Biochemist: The target is a putative PIN family toxin from a toxin-antitoxin system of Dactylococcopsis salina.

Its sequence: MLLTKRLEKTVPKIVLDTNILISSLISKKSFPYLLYQGWRRKEFTLITSEEQLQELKQVLQYPKLRKFINQDEARILVSALQDFTVTVADLPEVNYSKDSDDNLIIATAIAGKADLIVTGDKGDLLILKTVENISIVTASDAVSIIGIEKTDTNLS

The starting minibinder, 69 residues long: QQRDEEREARLAEKLREFQEAEREYEEALRRARESGGGSEESERELREAKKRMYEAFEEYEDAFSEFLR

The predicted pose of the binder on its target:
């Protein structure tokens, strides 16, 4: 299994909701942080859209976040997303939520044919459970589903 | 506003609580590693610390979502 992994297993395609991306900067060793590290190790394909990237940039500029986020790390996150994600275009119109940011995440996932949407939004996203065969899960569930490891010894 | 200050205080509180639970989880993991993973007590402590860390993270996520709203 492990020795043949690259020849026999497809890498999952995942959308991380904007709050998950921001949380990876705030809460080190958290599940969002593990997802960010797993992405950087190429353990999954991260799907984005230009619209999501612009939303992320706008939220990262909120003055109230400056107490919680290192600005150099924020710039590195944005640069990595621009350079190393699969960025989709021509997003479908969707009306699963009254919140346009939630619909943007869903539209991005549909256009990118994602396997998972990862979110902490219990009221508008997690309650849907699935959309068009895309599972909507928490960050902790995503870590488990993907099999992301913290260190050599803590996941086996 | 006063609501914004309350949301920020709650976020900071839940972030600190998560960080403490995460440290307790890492300590339990270290103890389980030192016992070779065979002790029932160390495995129970690890499972309990993991559960507390998961719960603290969920509370942090709720506070963060409200903070940004």
């Amino acid at each position: 299994m492990l020795l043949t992994k690259r020849l026999e297993k497809t890498v999952p395609k995942i959308v991380l909701d904007t709050n998950i991306l921001i949380s990876s900067l705030i809460s080190k060793k958290s599940f969002p942080y593990l997802l960010y590290q797993g992405w950087r190790r190429k353990e999954f394909t991260l799907i984005t859209s230009e619209e999501q990237l612009q939303e992320l940039k706008q939220v990262l500029q909120y003055p109230k976040l400056r107490k919680f986020i290192n600005q150099d790390e924020a710039r590195i996150l944005v640069s990595a997303l621009q350079d190393f994600t699969v960025t989709v275009a021509d997003l479908p119109e969707v009306n699963y939520s009254k919140d346009s940011d939630d619909n943007l995440i869903i539209a991005t996932a549909i256009a990118g044919k994602a396997d998972l949407i990862v979110t902490g939004d219990k009221g508008d996203l997690l309650i849907l459970k699935t959309v068009e065969n895309i599972s909507i899960v928490t960050a902790s569930d995503a870590v488990s589903i993907i099999g992301i490891e913290k260190t050599d010894t803590n996941l086996s | 506003q006063q609501r914004d200050e309350e949301r920020e205080a709650r976020l900071a509180e839940k972030l600190r609580e998560f960080q403490e639970a995460e440290r307790e989880y890492e300590e339990a993991l270290r103890r389980a590693r030192e016992s070779g993973g065979g002790s029932e007590e160390s495995e129970r402590e690890l499972r309990e610390a993991k559960k507390r860390m998961y719960e603290a993270f969920e509370e942090y996520e709720d506070a963060f979502s409200e903070f940004l709203r």

What is the site like?

Structural biologist: It spans helices and loops, mixing hydrophobic side chains with serines and lysines, and two binder helices lie against it. Every structure and binding effect here is computed, not measured.

Biochemist: Take M to S at position 53 of the binder, where methionine grazes target F31 and K150. Does the binder hold on any differently?

Structural biologist: Yes, its predicted hold weakens. Serine makes no lasting contact, so even methionine's light touch may be useful.

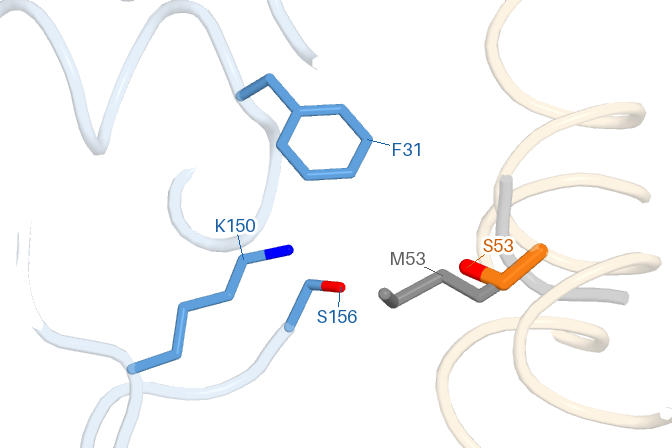
M to S at position 53, with the old side chain gray, the new one orange, and target F31, K150 and S156 blue. Each close-up shows one of several predicted models, with close polar atoms joined by dashes; the text counts only contacts that most of the models share.

Biochemist: Binder F18 rests on target S27 and S30. Tell me what F to S at position 18 does to affinity.

Structural biologist: It leaves predicted affinity about unchanged. Both contacts go, suggesting that they contribute little.

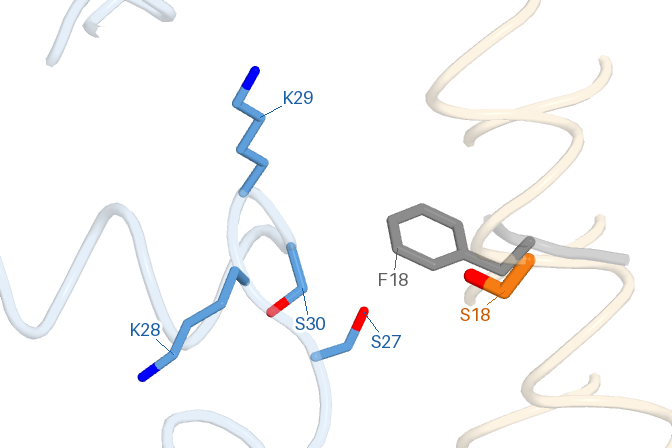
F to S at position 18, with target S27 and S30.

Biochemist: Binder Y54 lies against target F31 and S140. Rate Y to A at position 54: helps, hurts, or neutral?

Structural biologist: It hurts predicted binding. Alanine keeps F31 but loses S140, and binder F57 leaves target S30. The ring probably fills space and supports its neighbor.

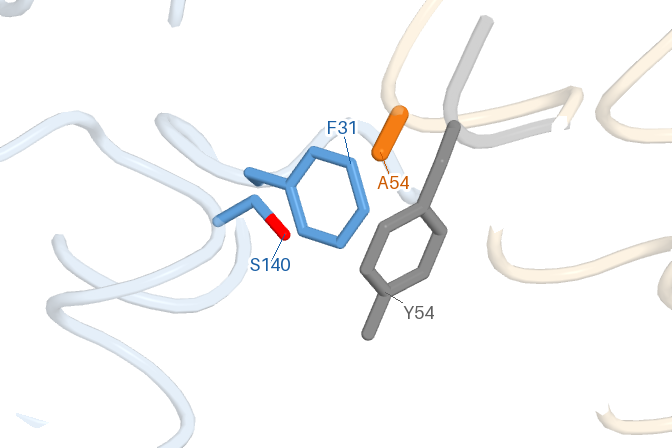
Y to A at position 54, with target F31 and S140.

Biochemist: Consider F to M at position 18, beside target S27 and S30, with F to S at position 57, which covers target S30, F31 and P32. Does the hold change?

Structural biologist: Not really, as modelled. Binder M18 only brushes its partners, S57 keeps just target F31, and binder Y60 loses its hydrogen bond to target S23. New contacts may compensate, including a hydrogen bond from binder E58 to target S140.

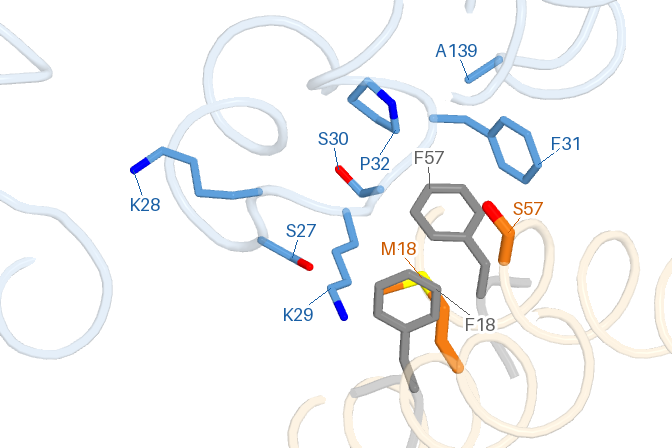
F to M at position 18 and F to S at position 57, with target S27, S30, F31 and P32.

Biochemist: Binder L15 touches target I26 and S27, while binder E22 meets target K29 and forms a salt bridge with K150. What do L to Y at position 15 and E to D at position 22 do to affinity?

Structural biologist: They lower predicted affinity sharply. This candidate cannot be placed reliably, so no contacts explain the loss. Tyrosine might crowd the leucine's spot, but the replacements come together.

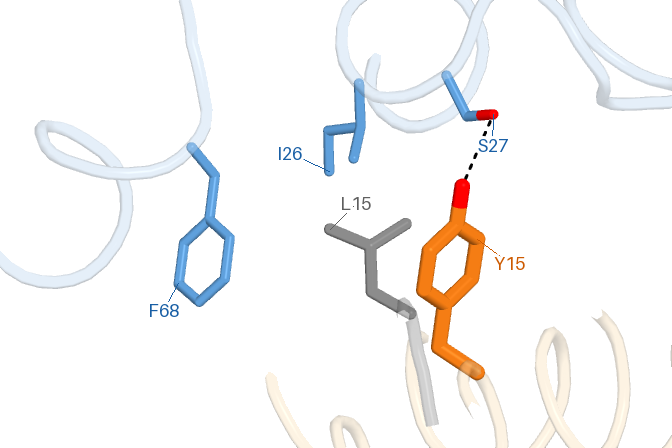
L to Y at position 15, with target I26, S27 and F68.

Biochemist: How do you rate F to Y at position 18, by target S27 and S30, plus E to D at position 22, by target K29 and K150?

Structural biologist: Neutral, in the prediction. Tyrosine keeps S30, and aspartate loses K29 but preserves the K150 salt bridge. A shorter acid seems adequate here.

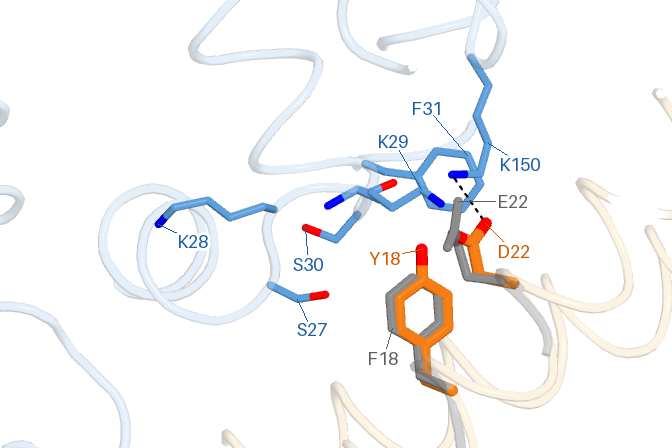
F to Y at position 18 and E to D at position 22, with target S27, K29, S30 and K150.

Biochemist: Binder E61 hardly reaches target I20 and G120. With E to F at position 61, is the hold any different?

Structural biologist: Yes, it is predicted to hold better, and this candidate becomes the baseline. The ring settles against target N19, I20, S23 and G120, and binder E58 gains a salt bridge to target K122. Phenylalanine likely buries a surface that a charged group suits poorly.

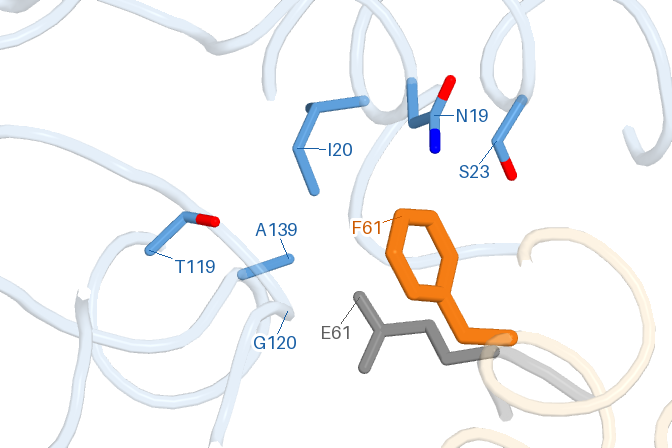
E to F at position 61, with target N19, I20, S23 and G120.

Biochemist: Binder E22 pairs with target K150, and binder Y54 meets target F31 and S140. What happens to affinity with E to Y at position 22 and Y to W at position 54?

Structural biologist: Computed affinity falls steeply. Tyrosine keeps target K29 but loses the salt bridge, tryptophan keeps both partners, and binder K50 pairs with target E149. Lost charge or added bulk could be responsible.

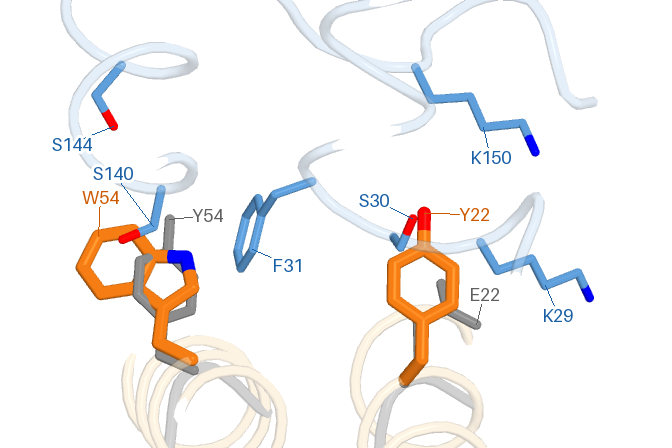
E to Y at position 22 and Y to W at position 54, with target K29, F31, S140 and K150.

Biochemist: Binder F18 now touches target K29 and S30. Binder F67 sits among target K64, L65 and F68, with a backbone hydrogen bond to K64. Rate F to T at position 18 with F to W at position 67.

Structural biologist: They hurt badly in the prediction. Threonine loses contact, while tryptophan retains the old interactions. Since position 18 tolerates serine in the starting design, I suspect the larger ring, though the contacts don't explain the drop.

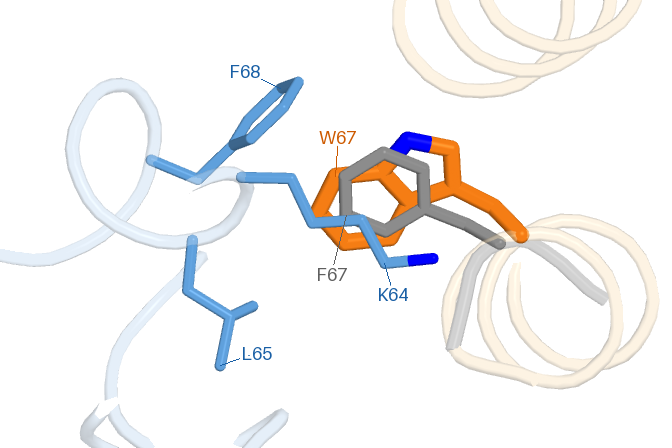
F to W at position 67, with target K64, L65 and F68.

Biochemist: Binder L11 leans on target F68, and binder E26 skims target K150. Do L to I at position 11 and E to Y at position 26 alter the hold?

Structural biologist: Yes, the predicted hold is far weaker. No dependable bound arrangement emerges, so neither the cause nor the responsible replacement is clear.

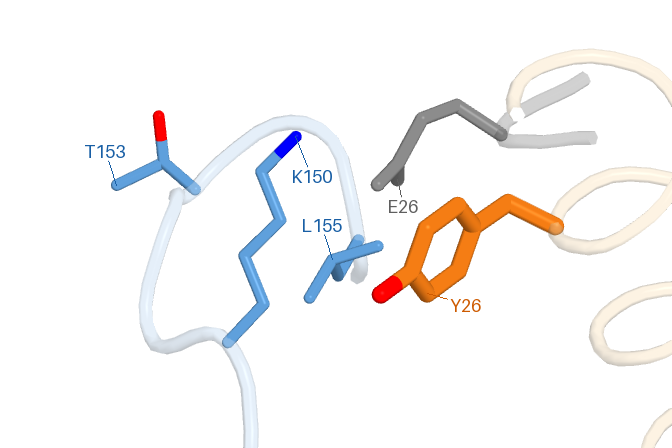
E to Y at position 26, with target K150, T153 and L155.

Biochemist: Tell me how affinity responds to E to Q at position 26, near target K150, with L to W at position 68, where leucine contacts target V59 and L65.

Structural biologist: Predicted affinity drops greatly. Glutamine has no stable partner. Tryptophan keeps V59, reaches target Y62 and hydrogen-bonds to target N19, but leaves L65. It may be too bulky, although its effect isn't isolated.

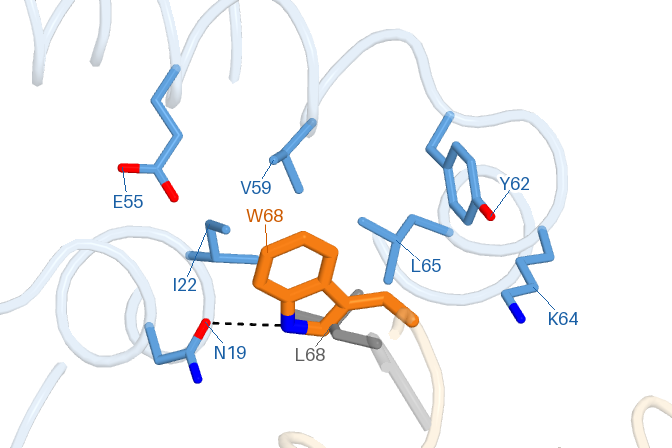
L to W at position 68, with target N19, V59, Y62 and L65.

Biochemist: Binder F61 covers the patch around target I20, and binder L68 meets target V59 and L65. Does F to S at position 61 with L to I at position 68 help, hurt or neither?

Structural biologist: It hurts predicted binding severely, leaving no trustworthy placement. Losing the useful ring plausibly matters, and isoleucine's branching might too.

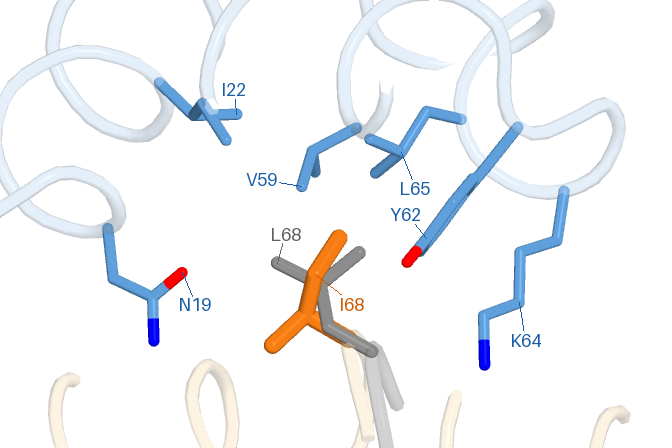
L to I at position 68, with target V59, Y62 and L65.

Biochemist: Binder Q19 and E26 only brush target S27 and K150, respectively. If we swap in Q to E at position 19 and E to I at position 26, does the hold differ?

Structural biologist: Yes, the modelled hold improves, and both join binder F61 in the baseline. Glutamate hydrogen-bonds to S27 and touches target K29, isoleucine meets target L155, and binder R33 reaches target D152. The gain could be polar, hydrophobic or both.

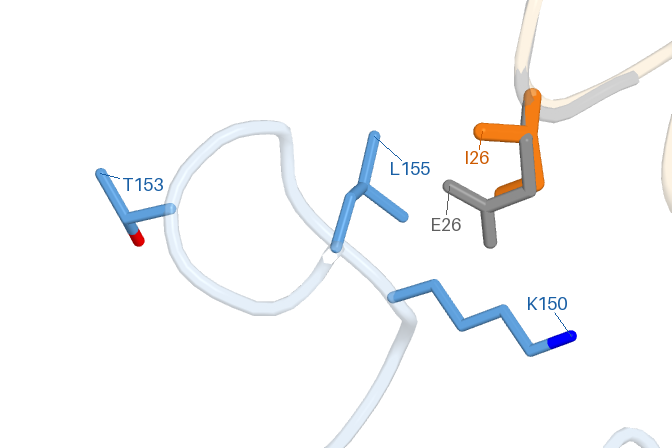
E to I at position 26, with target K150, T153 and L155.

Biochemist: Binder E22 still pairs with target K150, while binder R23 sits near the similarly charged target K29. What do E to T at position 22 and R to A at position 23 do to affinity?

Structural biologist: They lower predicted affinity. Alanine makes no contact, and threonine keeps K29 without the K150 salt bridge. Any relief from repulsion apparently fails to cover that loss.

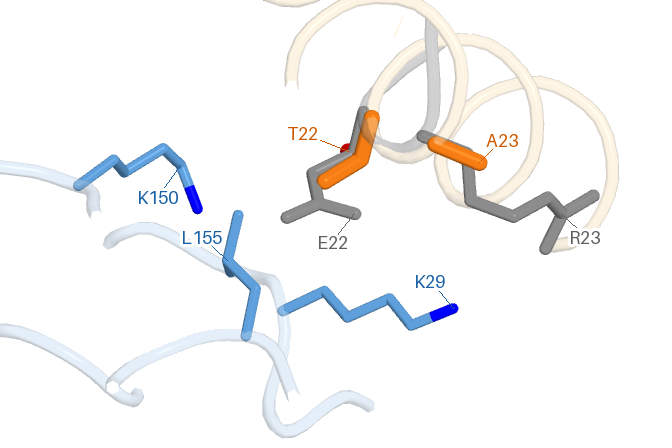
E to T at position 22 and R to A at position 23, with target K29 and K150.

Biochemist: Rate E to T at position 22 alone, starting from those same contacts.

Structural biologist: It also hurts in the prediction. The salt bridge goes, and in both candidates binder R33 leaves target D152. With aspartate tolerated earlier, this points to a need for negative charge.

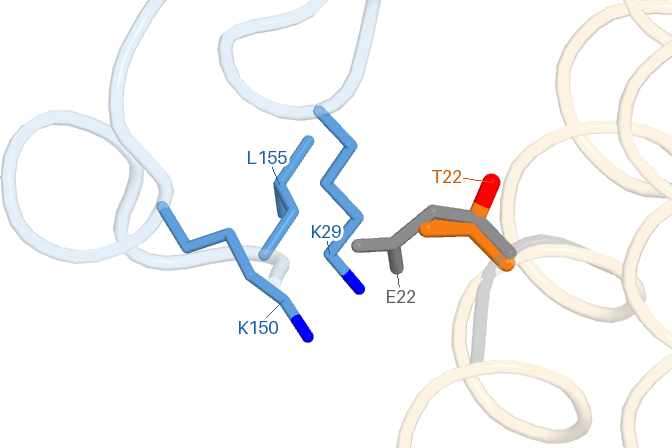
E to T at position 22, with target K29 and K150.

Biochemist: Binder F64 spans target N19, I22, S23 and I26. Does F to L at position 64 change the hold?

Structural biologist: Not really; the prediction is much the same, so phenylalanine stays. Leucine keeps S23 and I26 while binder L68 picks up target I22, perhaps compensating for the smaller side chain.

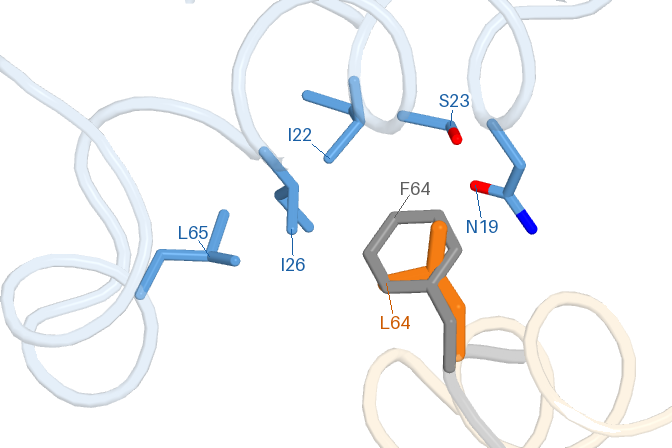
F to L at position 64, with target N19, I22, S23 and I26.

Biochemist: Binder A12 grazes target F68, and binder L29 rests on target T151 and L155. Tell me what A to R at position 12 with L to E at position 29 does to affinity.

Structural biologist: It lowers computed affinity. Arginine lies against F68, but glutamate loses both partners, and binder I26 and R33 lose contacts nearby. That end of the interface seems to loosen.

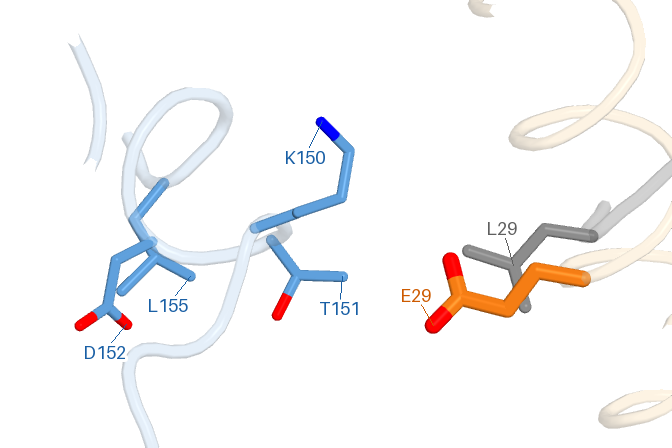
L to E at position 29, with target T151, D152 and L155.

Biochemist: How do you rate just L to E at position 29, replacing that leucine on target T151 and L155?

Structural biologist: It is predicted to hurt. Glutamate again finds no partner, and binder R33 leaves target D152. An acid probably suits this spot poorly, beside a target leucine and aspartate.

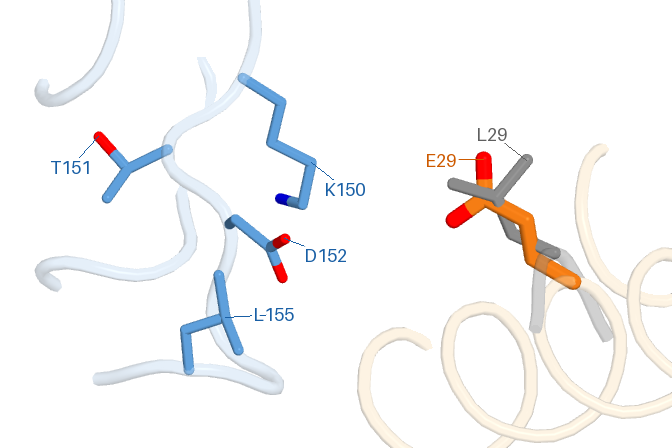
L to E at position 29, with target K150, T151, D152 and L155.

Biochemist: And with only A to R at position 12, where alanine skims target F68, is the hold different?

Structural biologist: Not appreciably, as modelled, so the baseline stands. Arginine rests on F68 without evident benefit, which points to position 29 as the cause of the pair's loss.

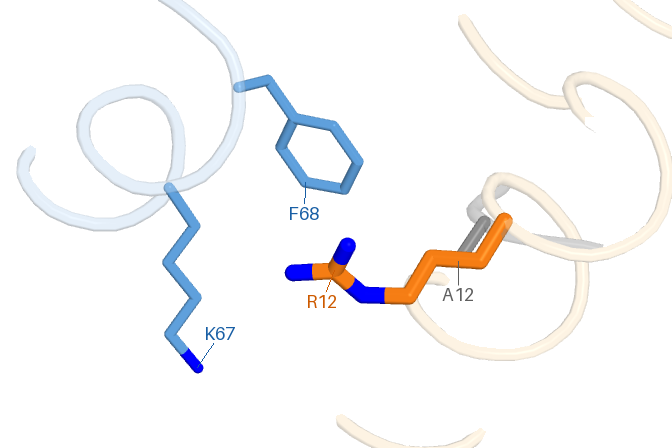
A to R at position 12, with target K67 and F68.

Biochemist: Which candidate is best overall?

Structural biologist: The one carrying E to F at position 61, Q to E at position 19 and E to I at position 26. It is predicted to bind better than the start, with a confidently modelled interface.

Its sequence: QQRDEEREARLAEKLREFEEAEREYIEALRRARESGGGSEESERELREAKKRMYEAFEEYFDAFSEFLR

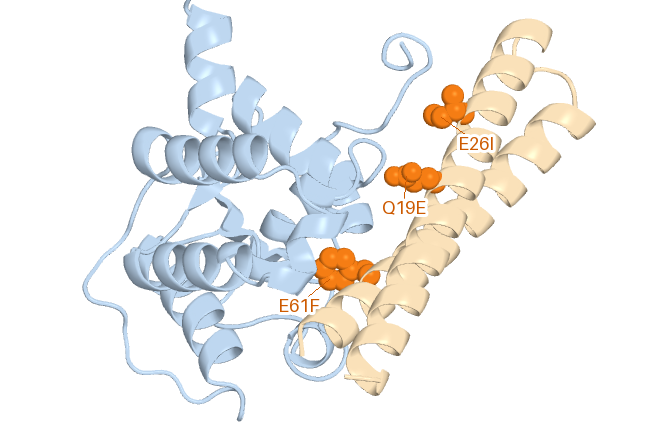
The whole final complex, with the target pale blue, the binder pale orange, and side chains that differ from the start as orange spheres.

Biochemist: So what does this target want from a binder?

Structural biologist: The predictions favor phenylalanine at binder position 61 over target I20, methionine at 53 and tyrosine at 54 against target F31, leucine at 29 against target L155, and an acid at 22 facing target K150. Glutamate at 19 and isoleucine at 26 are favored as a pair. Positions 12, 18 and 64 allow some variation.

They disfavor shrinking 53 or 54, removing the charge at 22, or putting an acid at 29. Binder L11, L15, F67 and L68 meet hydrophobic target residues and seem best kept, with tryptophan avoided at 67 and 68, although the evidence for all four comes only from paired replacements.